Biochemist: How does this 80-residue minibinder sit on its target, a MoaD/ThiS family protein from Thermoprotei?

Target: MRLELITPTTGRVVKEVVLKGTVKLSDVVDAVFNELGVKMRYSDLEPYYLVVINGKQLEEGVRWDIIYLDDDDYVVIIPFASGG

Starting design: MSEKQIQNFFANIFDVFKEQGVSPDNNFKIVRIIFELMMAEGSFIERLIYKRGLRKAAKEKRGDLTEDLYNKLIQLVDSH

Here is the predicted structure of the unmutated complex.
Amino acid sequence: MRLELITPTTGRVVKEVVLKGTVKLSDVVDAVFNELGVKMRYSDLEPYYLVVINGKQLEEGVRWDIIYLDDDDYVVIIPFASGG
Amino acid sequence: MSEKQIQNFFANIFDVFKEQGVSPDNNFKIVRIIFELMMAEGSFIERLIYKRGLRKAAKEKRGDLTEDLYNKLIQLVDSH
């Protein structure tokens, strides 16, 4: 699967992640952060970031730990507030 | 955060949405959500930077946008 992070400071960061079967969005985000050495969890982003999955926005308030992805998915994570 | 960083931020979003085939309606809805949340949290100076950044990104990527989407984005900026 492909995960993109777009922020004003980092620009456009792209990660290719190989999934075997279906995996929670929360677990994919945590795995990418660990790989990049980022000291954050998905829960630190969830209130402040918008997620677009396969061209469709994940509705506000939907928890990331109940969203499942497979290897064909394309995920974009975009900050929408300084919030924090 | 500079006006150029904000311009590049929105331009990158337009690039990714073009690559993913995001519809013009969904593109506008998502960008509006992001912009309005930024404006709600921004200082006076930051809000000016956000407005100018989005306007410049829309102009930069105008060839990738439908005329209706471009006009809606400019109207969004001008309404604030």

Structural biologist: The structures and every verdict on binding are computed, not measured. The binder's first helix lays Phe9, Ile13, Val16 and Phe17 across a hydrophobic strand surface that includes target Ile6, Val52, Val76 and Ile78. Its second helix adds Ile30, Ile34 and Leu37, reaching target Phe80.

Biochemist: Suppose we mutate binder glutamine 5 to phenylalanine. What happens to binding?

Structural biologist: It is predicted to weaken. Gln5, in the first helix, only grazes target Pro8 and Thr9. The mutant cannot be placed reliably, so contacts don't explain the loss.

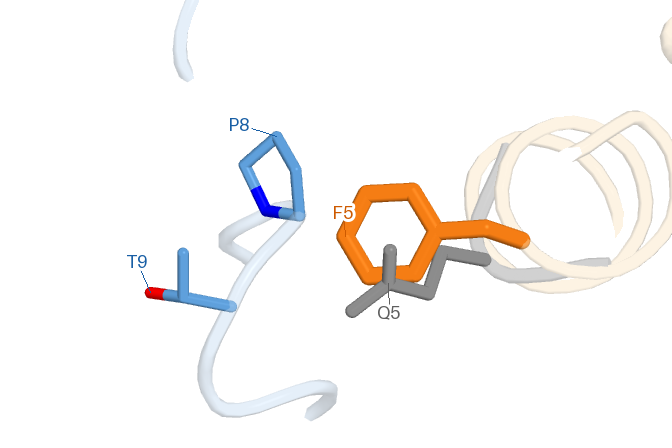
Glutamine 5 to phenylalanine, with the old side chain gray, the new one orange, and target Pro8 and Thr9 blue. Throughout, dashed lines are the polar contacts of just the one model drawn; the text goes by what most predictions agree on, which may be fewer bonds.

Biochemist: What consequence does asparagine 12 to histidine have?

Structural biologist: Predicted binding becomes weaker. Asn12, in the first helix, rests against target Arg12. The larger ring may fit poorly there, though its position is uncertain.

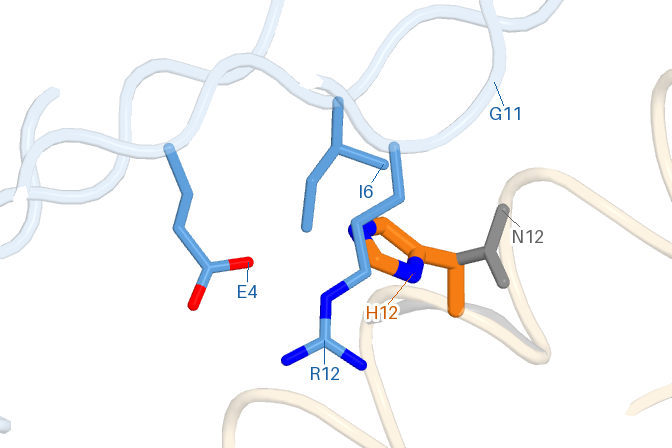
Asparagine 12 to histidine, overlaid on the earlier pose near target Gly11 and Arg12.

Biochemist: Hypothetically, would glutamate 19 to arginine make binding worse or better?

Structural biologist: Worse, by prediction. Glu19, late in the first helix, forms a salt bridge with target Arg12, despite lying near target Glu4. The mutant has no dependable placement, but its positive charge may repel that arginine.

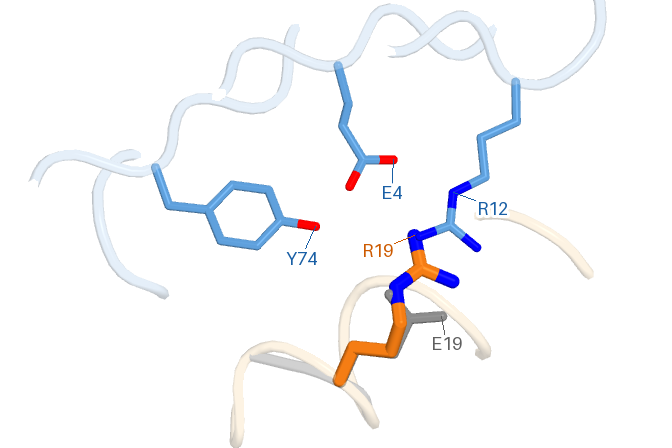
Glutamate 19 to arginine, overlaid on the earlier pose near target Glu4, Arg12 and Tyr74.

Biochemist: True or false: with isoleucine 33 to lysine, binding stays the same.

Structural biologist: False; it is predicted to improve. Ile33, in the second helix, only brushes target Leu50 and Gln57, whereas lysine reaches target Glu60 to form a salt bridge. That charge pairing probably explains the gain, and this mutant becomes the working design.

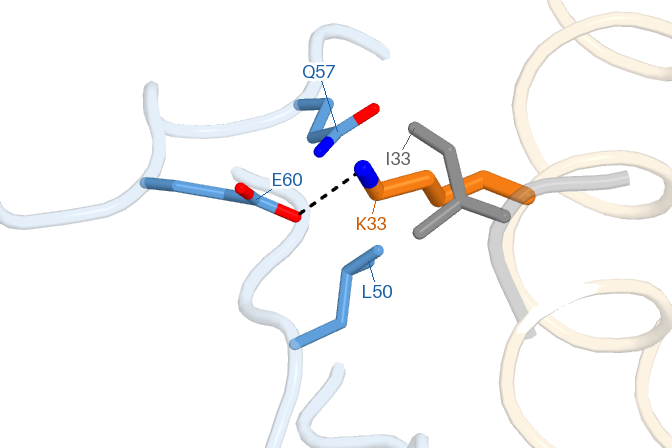
Isoleucine 33 to lysine, with target Leu50, Gln57 and Glu60.

Biochemist: Compare the isoleucine 13 to tryptophan mutant with the working design. Which binds more tightly?

Structural biologist: The working design, by a wide predicted margin. Ile13, midway along the first helix, nestles against target Ile6 and Ile78. Tryptophan yields no trustworthy complex, perhaps because its double ring cannot fit between helix and strands.

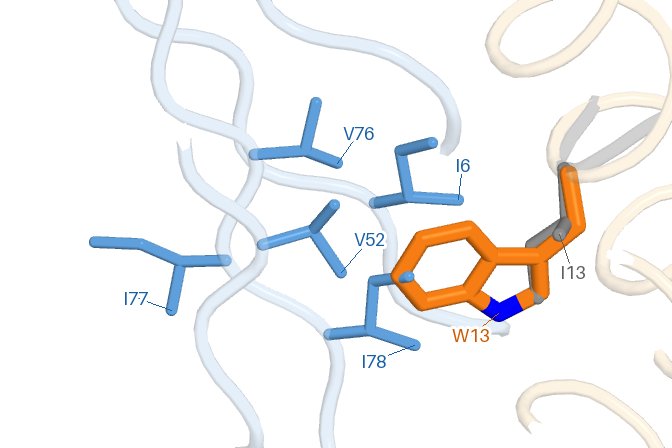
Isoleucine 13 to tryptophan, overlaid on the earlier pose near target Ile6, Val76 and Ile78.

Biochemist: Does valine 16 to tyrosine retain, exceed or fall short of the working design's binding?

Structural biologist: It falls far short in the prediction. Val16, in the first helix, meets target Glu4, Ile6, Arg12 and Val76. The mutant's arrangement is unresolved, but such enclosed surroundings probably leave no room for a ring.

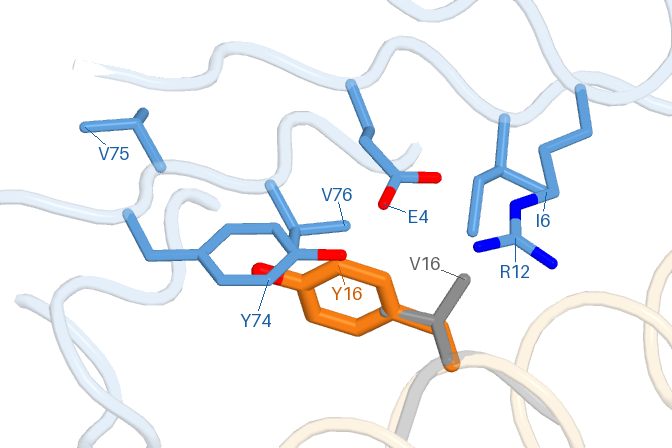
Valine 16 to tyrosine, overlaid on the earlier pose near target Glu4, Ile6, Arg12 and Val76.

Biochemist: Suppose we introduce isoleucine 34 to phenylalanine. What happens?

Structural biologist: Binding is expected to weaken sharply. Ile34, in the second helix, lies against target Leu50 and Ile78. Phenylalanine is also hydrophobic, yet gives no reliable placement, suggesting that size and shape matter here.

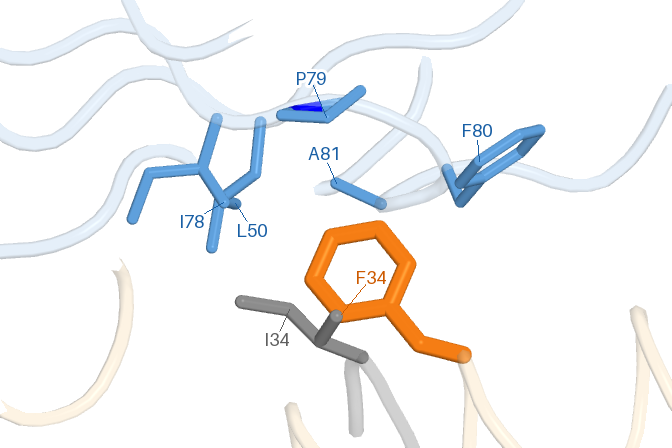
Isoleucine 34 to phenylalanine, with target Leu50, Ile78 and Phe80.

Biochemist: What does glutamine 20 to lysine do to binding?

Structural biologist: Computed binding becomes far weaker. Gln20, ending the first helix, hydrogen-bonds to the backbone of target Gly55 and touches target Tyr74. Lysine's contacts are uncertain, but it lacks the amide that both donates and accepts hydrogen bonds, which may matter here.

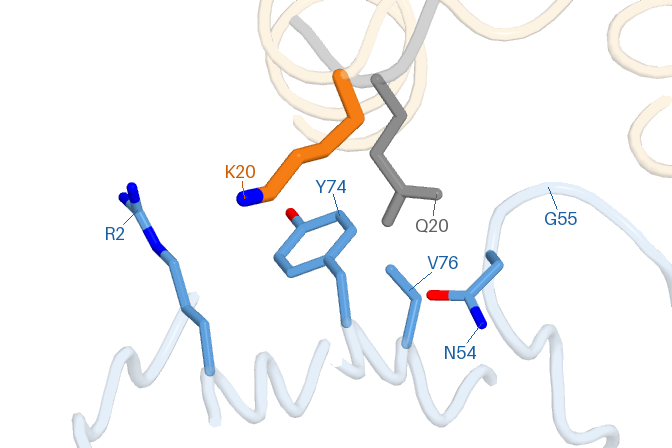
Glutamine 20 to lysine, with target Asn54, Gly55 and Tyr74.

Biochemist: Would binder isoleucine 6 to serine make binding worse or better?

Structural biologist: Worse, as modelled. This first-helix isoleucine leans on target Pro8, while serine makes no lasting contact. Losing that hydrophobic contact is the likely cost.

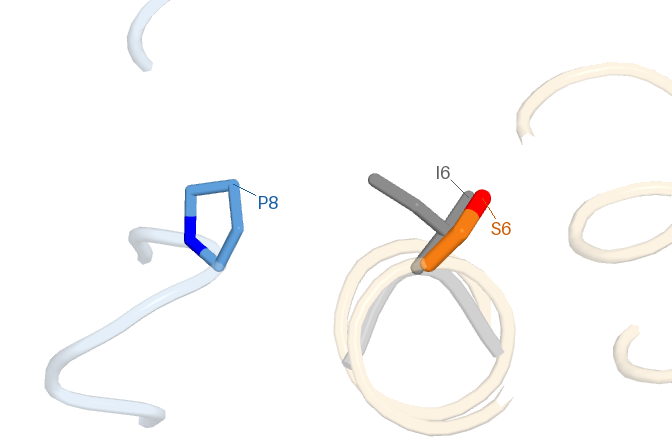
Binder isoleucine 6 to serine, with target Pro8.

Biochemist: True or false: with valine 16 to alanine, binding stays the same.

Structural biologist: False; predicted binding is far better. Alanine only skims the target residues that valine pressed against, but its neighbors gain. Binder Glu19 adds a salt bridge to target Arg2 and contact with target Tyr74, while binder Gln20 shifts its hydrogen bond from the backbone of target Gly55 to that of Val52. The smaller side chain may let the helix settle better. Ala16 joins Lys33 in the working design.

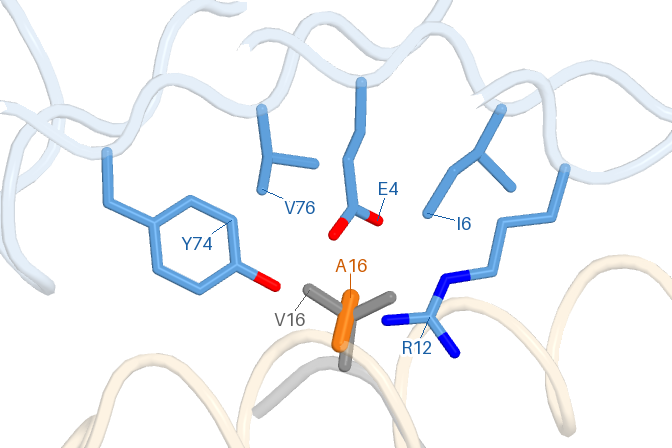
Valine 16 to alanine, with target Glu4, Ile6, Arg12, Tyr74 and Val76.

Biochemist: Which binds more tightly, the isoleucine 13 to tyrosine mutant or the working design?

Structural biologist: The working design is predicted to, by far. Ile13 now rests on target Ile78, and tyrosine leaves the docking uncertain. As with tryptophan, an aromatic ring seems too bulky here.

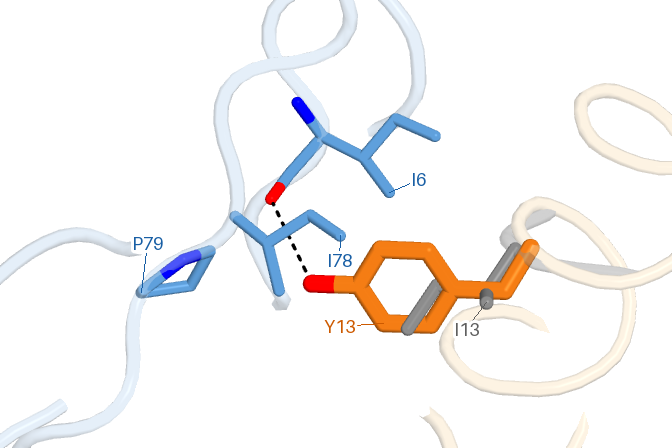
Isoleucine 13 to tyrosine, with target Ile6, Ile78 and Pro79.

Biochemist: Does binder arginine 55 to lysine retain, exceed or fall short of the current binding?

Structural biologist: It roughly retains it, by prediction. Neither side chain at this third-helix position steadily contacts the target, which probably explains the tie. The working design keeps arginine.

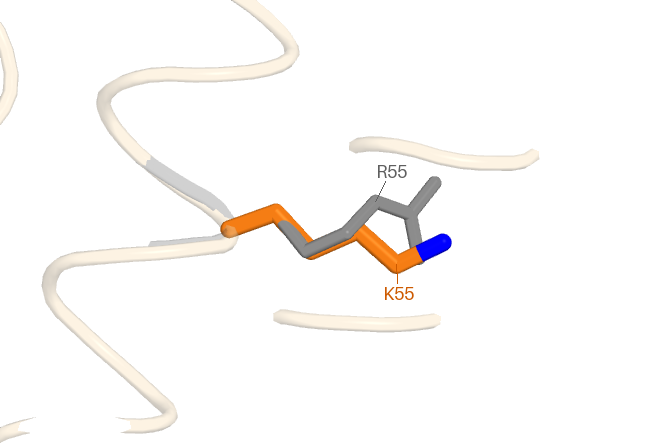
Binder arginine 55 to lysine, with no target residue close enough to draw.

Biochemist: Suppose we change glutamate 19 to serine. What happens?

Structural biologist: Little change in binding is predicted. Serine keeps the contact with target Tyr74 but loses the salt bridges to target Arg2 and Arg12. It also removes a negative charge beside target Glu4, which may compensate. Glu19 stays.

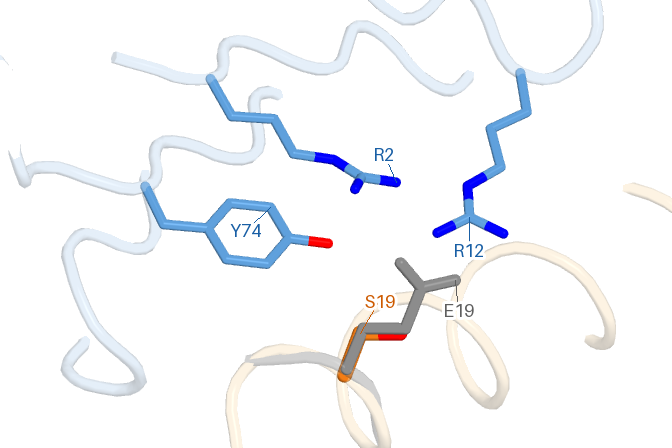
Glutamate 19 to serine, with target Arg2, Arg12 and Tyr74.

Biochemist: What consequence does leucine 37 to threonine have?

Structural biologist: Modelled binding becomes stronger. Leu37, in the second helix, touches target Phe80; threonine touches both Phe80 and Ala81. Binder Lys33 now reaches target Phe80 too, and binder Glu41 meets target Ala81 and hydrogen-bonds to the backbone of target Ser82. A shorter side chain may let this target loop approach. The mutation is carried forward.

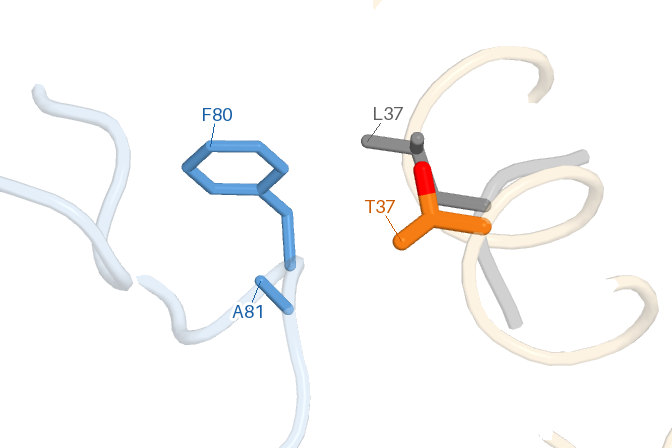
Leucine 37 to threonine, with target Phe80 and Ala81.

Biochemist: Hypothetically, would glutamine 20 to phenylalanine be worse or better?

Structural biologist: Far worse for predicted binding. Gln20 now hydrogen-bonds to the backbones of target Val52 and Tyr74. Phenylalanine lies against target Glu4, Tyr74 and Val76 but cannot make those bonds, and binder Glu19 loses its contact with target Tyr74. Hydrophobic contact apparently cannot replace the amide.

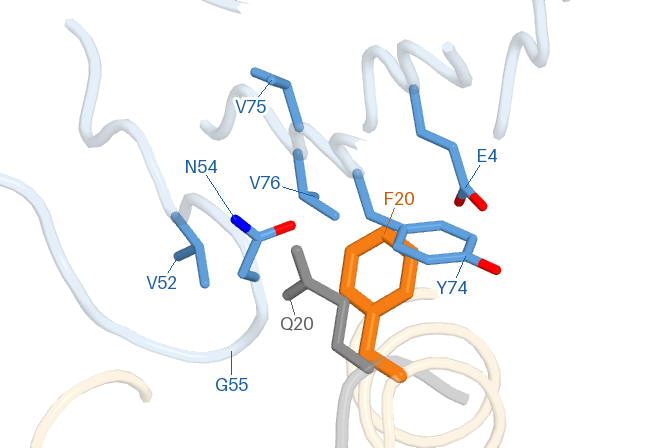
Glutamine 20 to phenylalanine, with target Glu4, Val52, Tyr74 and Val76.

Biochemist: True or false: with alanine 16 to tryptophan, binding stays the same.

Structural biologist: False; it is predicted to be far weaker. Alanine lightly touches target residues including Ile6 and Val76. Tryptophan gives no credible placement, plausibly because it wedges the helix away from the strands.

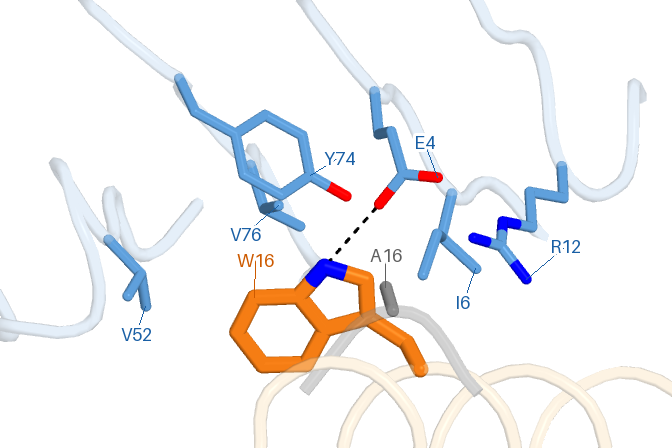
Alanine 16 to tryptophan, with target Ile6, Arg12, Tyr74 and Val76.

Biochemist: Compare threonine 37 to tyrosine with the working design. Which binds more tightly?

Structural biologist: The working design, as computed. Tyrosine still touches target Phe80 and Ala81, but binder Glu41 loses its contact with target Ala81 and its hydrogen bonds to target Ser82. The ring may hold that loop away.

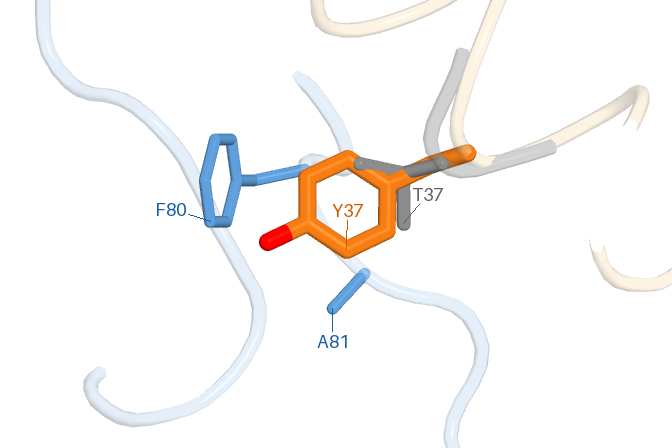
Threonine 37 to tyrosine, with target Phe80 and Ala81.

Biochemist: Does glutamine 20 to valine retain, exceed or fall short of the current binding?

Structural biologist: It is predicted to fall far short. Valine touches target Asn54 and Tyr74 but gives up glutamine's hydrogen bonds to the target backbone. New hydrogen bonds, from binder Glu19 to target Tyr74 and from binder Thr37 to target Phe80's backbone, apparently cannot compensate.

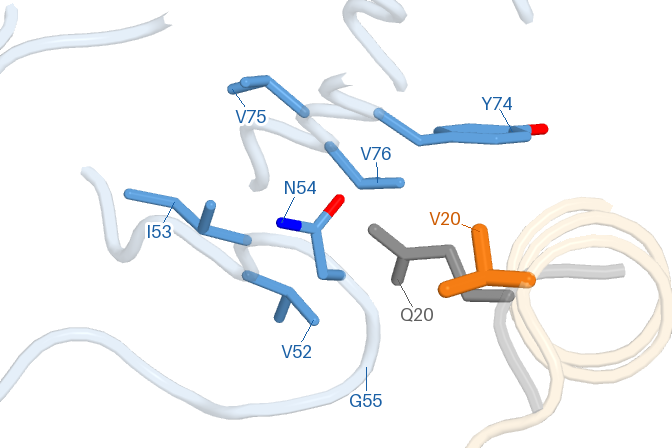
Glutamine 20 to valine, with target Val52, Asn54 and Tyr74.

Biochemist: Suppose we introduce alanine 16 to glutamate. What happens?

Structural biologist: Binding is expected to weaken greatly. Glutamate presses on residues that alanine only skims and forms a salt bridge with target Arg12, but sits near the like charge of target Glu4. Binder Gln20 swaps its bond to target Val52 for one to Gly55, while binder Asn12 and Glu19 lose contact with target Arg12 and Tyr74, respectively. Crowding would fit every larger residue tried here, and repulsion may add to it.

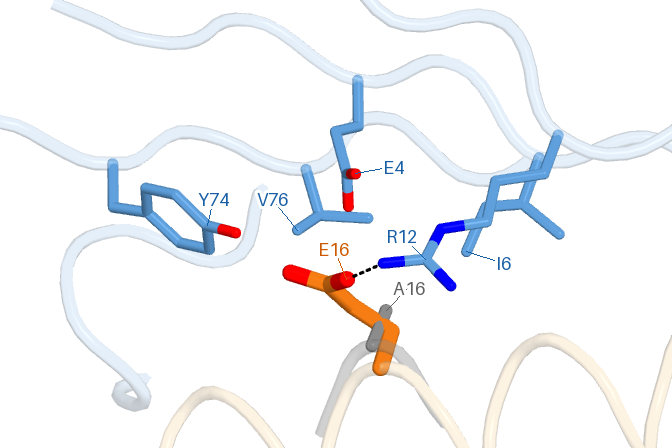
Alanine 16 to glutamate, with target Glu4, Ile6, Arg12, Tyr74 and Val76.

Biochemist: Which design ranks best overall?

Structural biologist: The one combining isoleucine 33 to lysine, valine 16 to alanine and leucine 37 to threonine. It is predicted to bind far better than the start, with a confidently modelled interface.

Final design: MSEKQIQNFFANIFDAFKEQGVSPDNNFKIVRKIFETMMAEGSFIERLIYKRGLRKAAKEKRGDLTEDLYNKLIQLVDSH

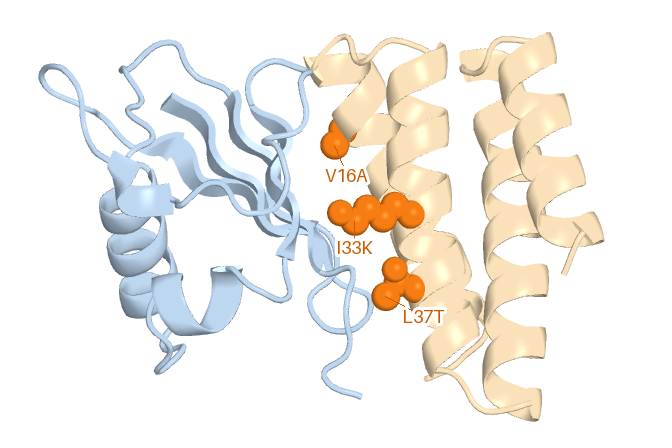
The final complex, with the target pale blue, the binder pale orange and side chains that differ from the start as orange spheres.

Biochemist: What does this target want from a binder?

Structural biologist: The predictions favor hydrophobic side chains of moderate size: binder Ile13 and Ile34 against target Ile78, and binder Ile6 against target Pro8. Binder Phe9, Phe17 and Ile30 also line the interface, though no mutant tests them. Binder position 16 does best with tiny alanine, and position 20 with glutamine, whose amide bonds to the target backbone. On the second helix, they favor Lys33 opposite target Glu60 and compact Thr37 beside target Phe80 and Ala81.

Binder position 19 accepts glutamate or serine, but arginine is disfavored. So are aromatic rings at binder positions 5, 12, 13, 34 and 37, larger side chains at 16, and replacements that sacrifice Gln20's hydrogen bonds.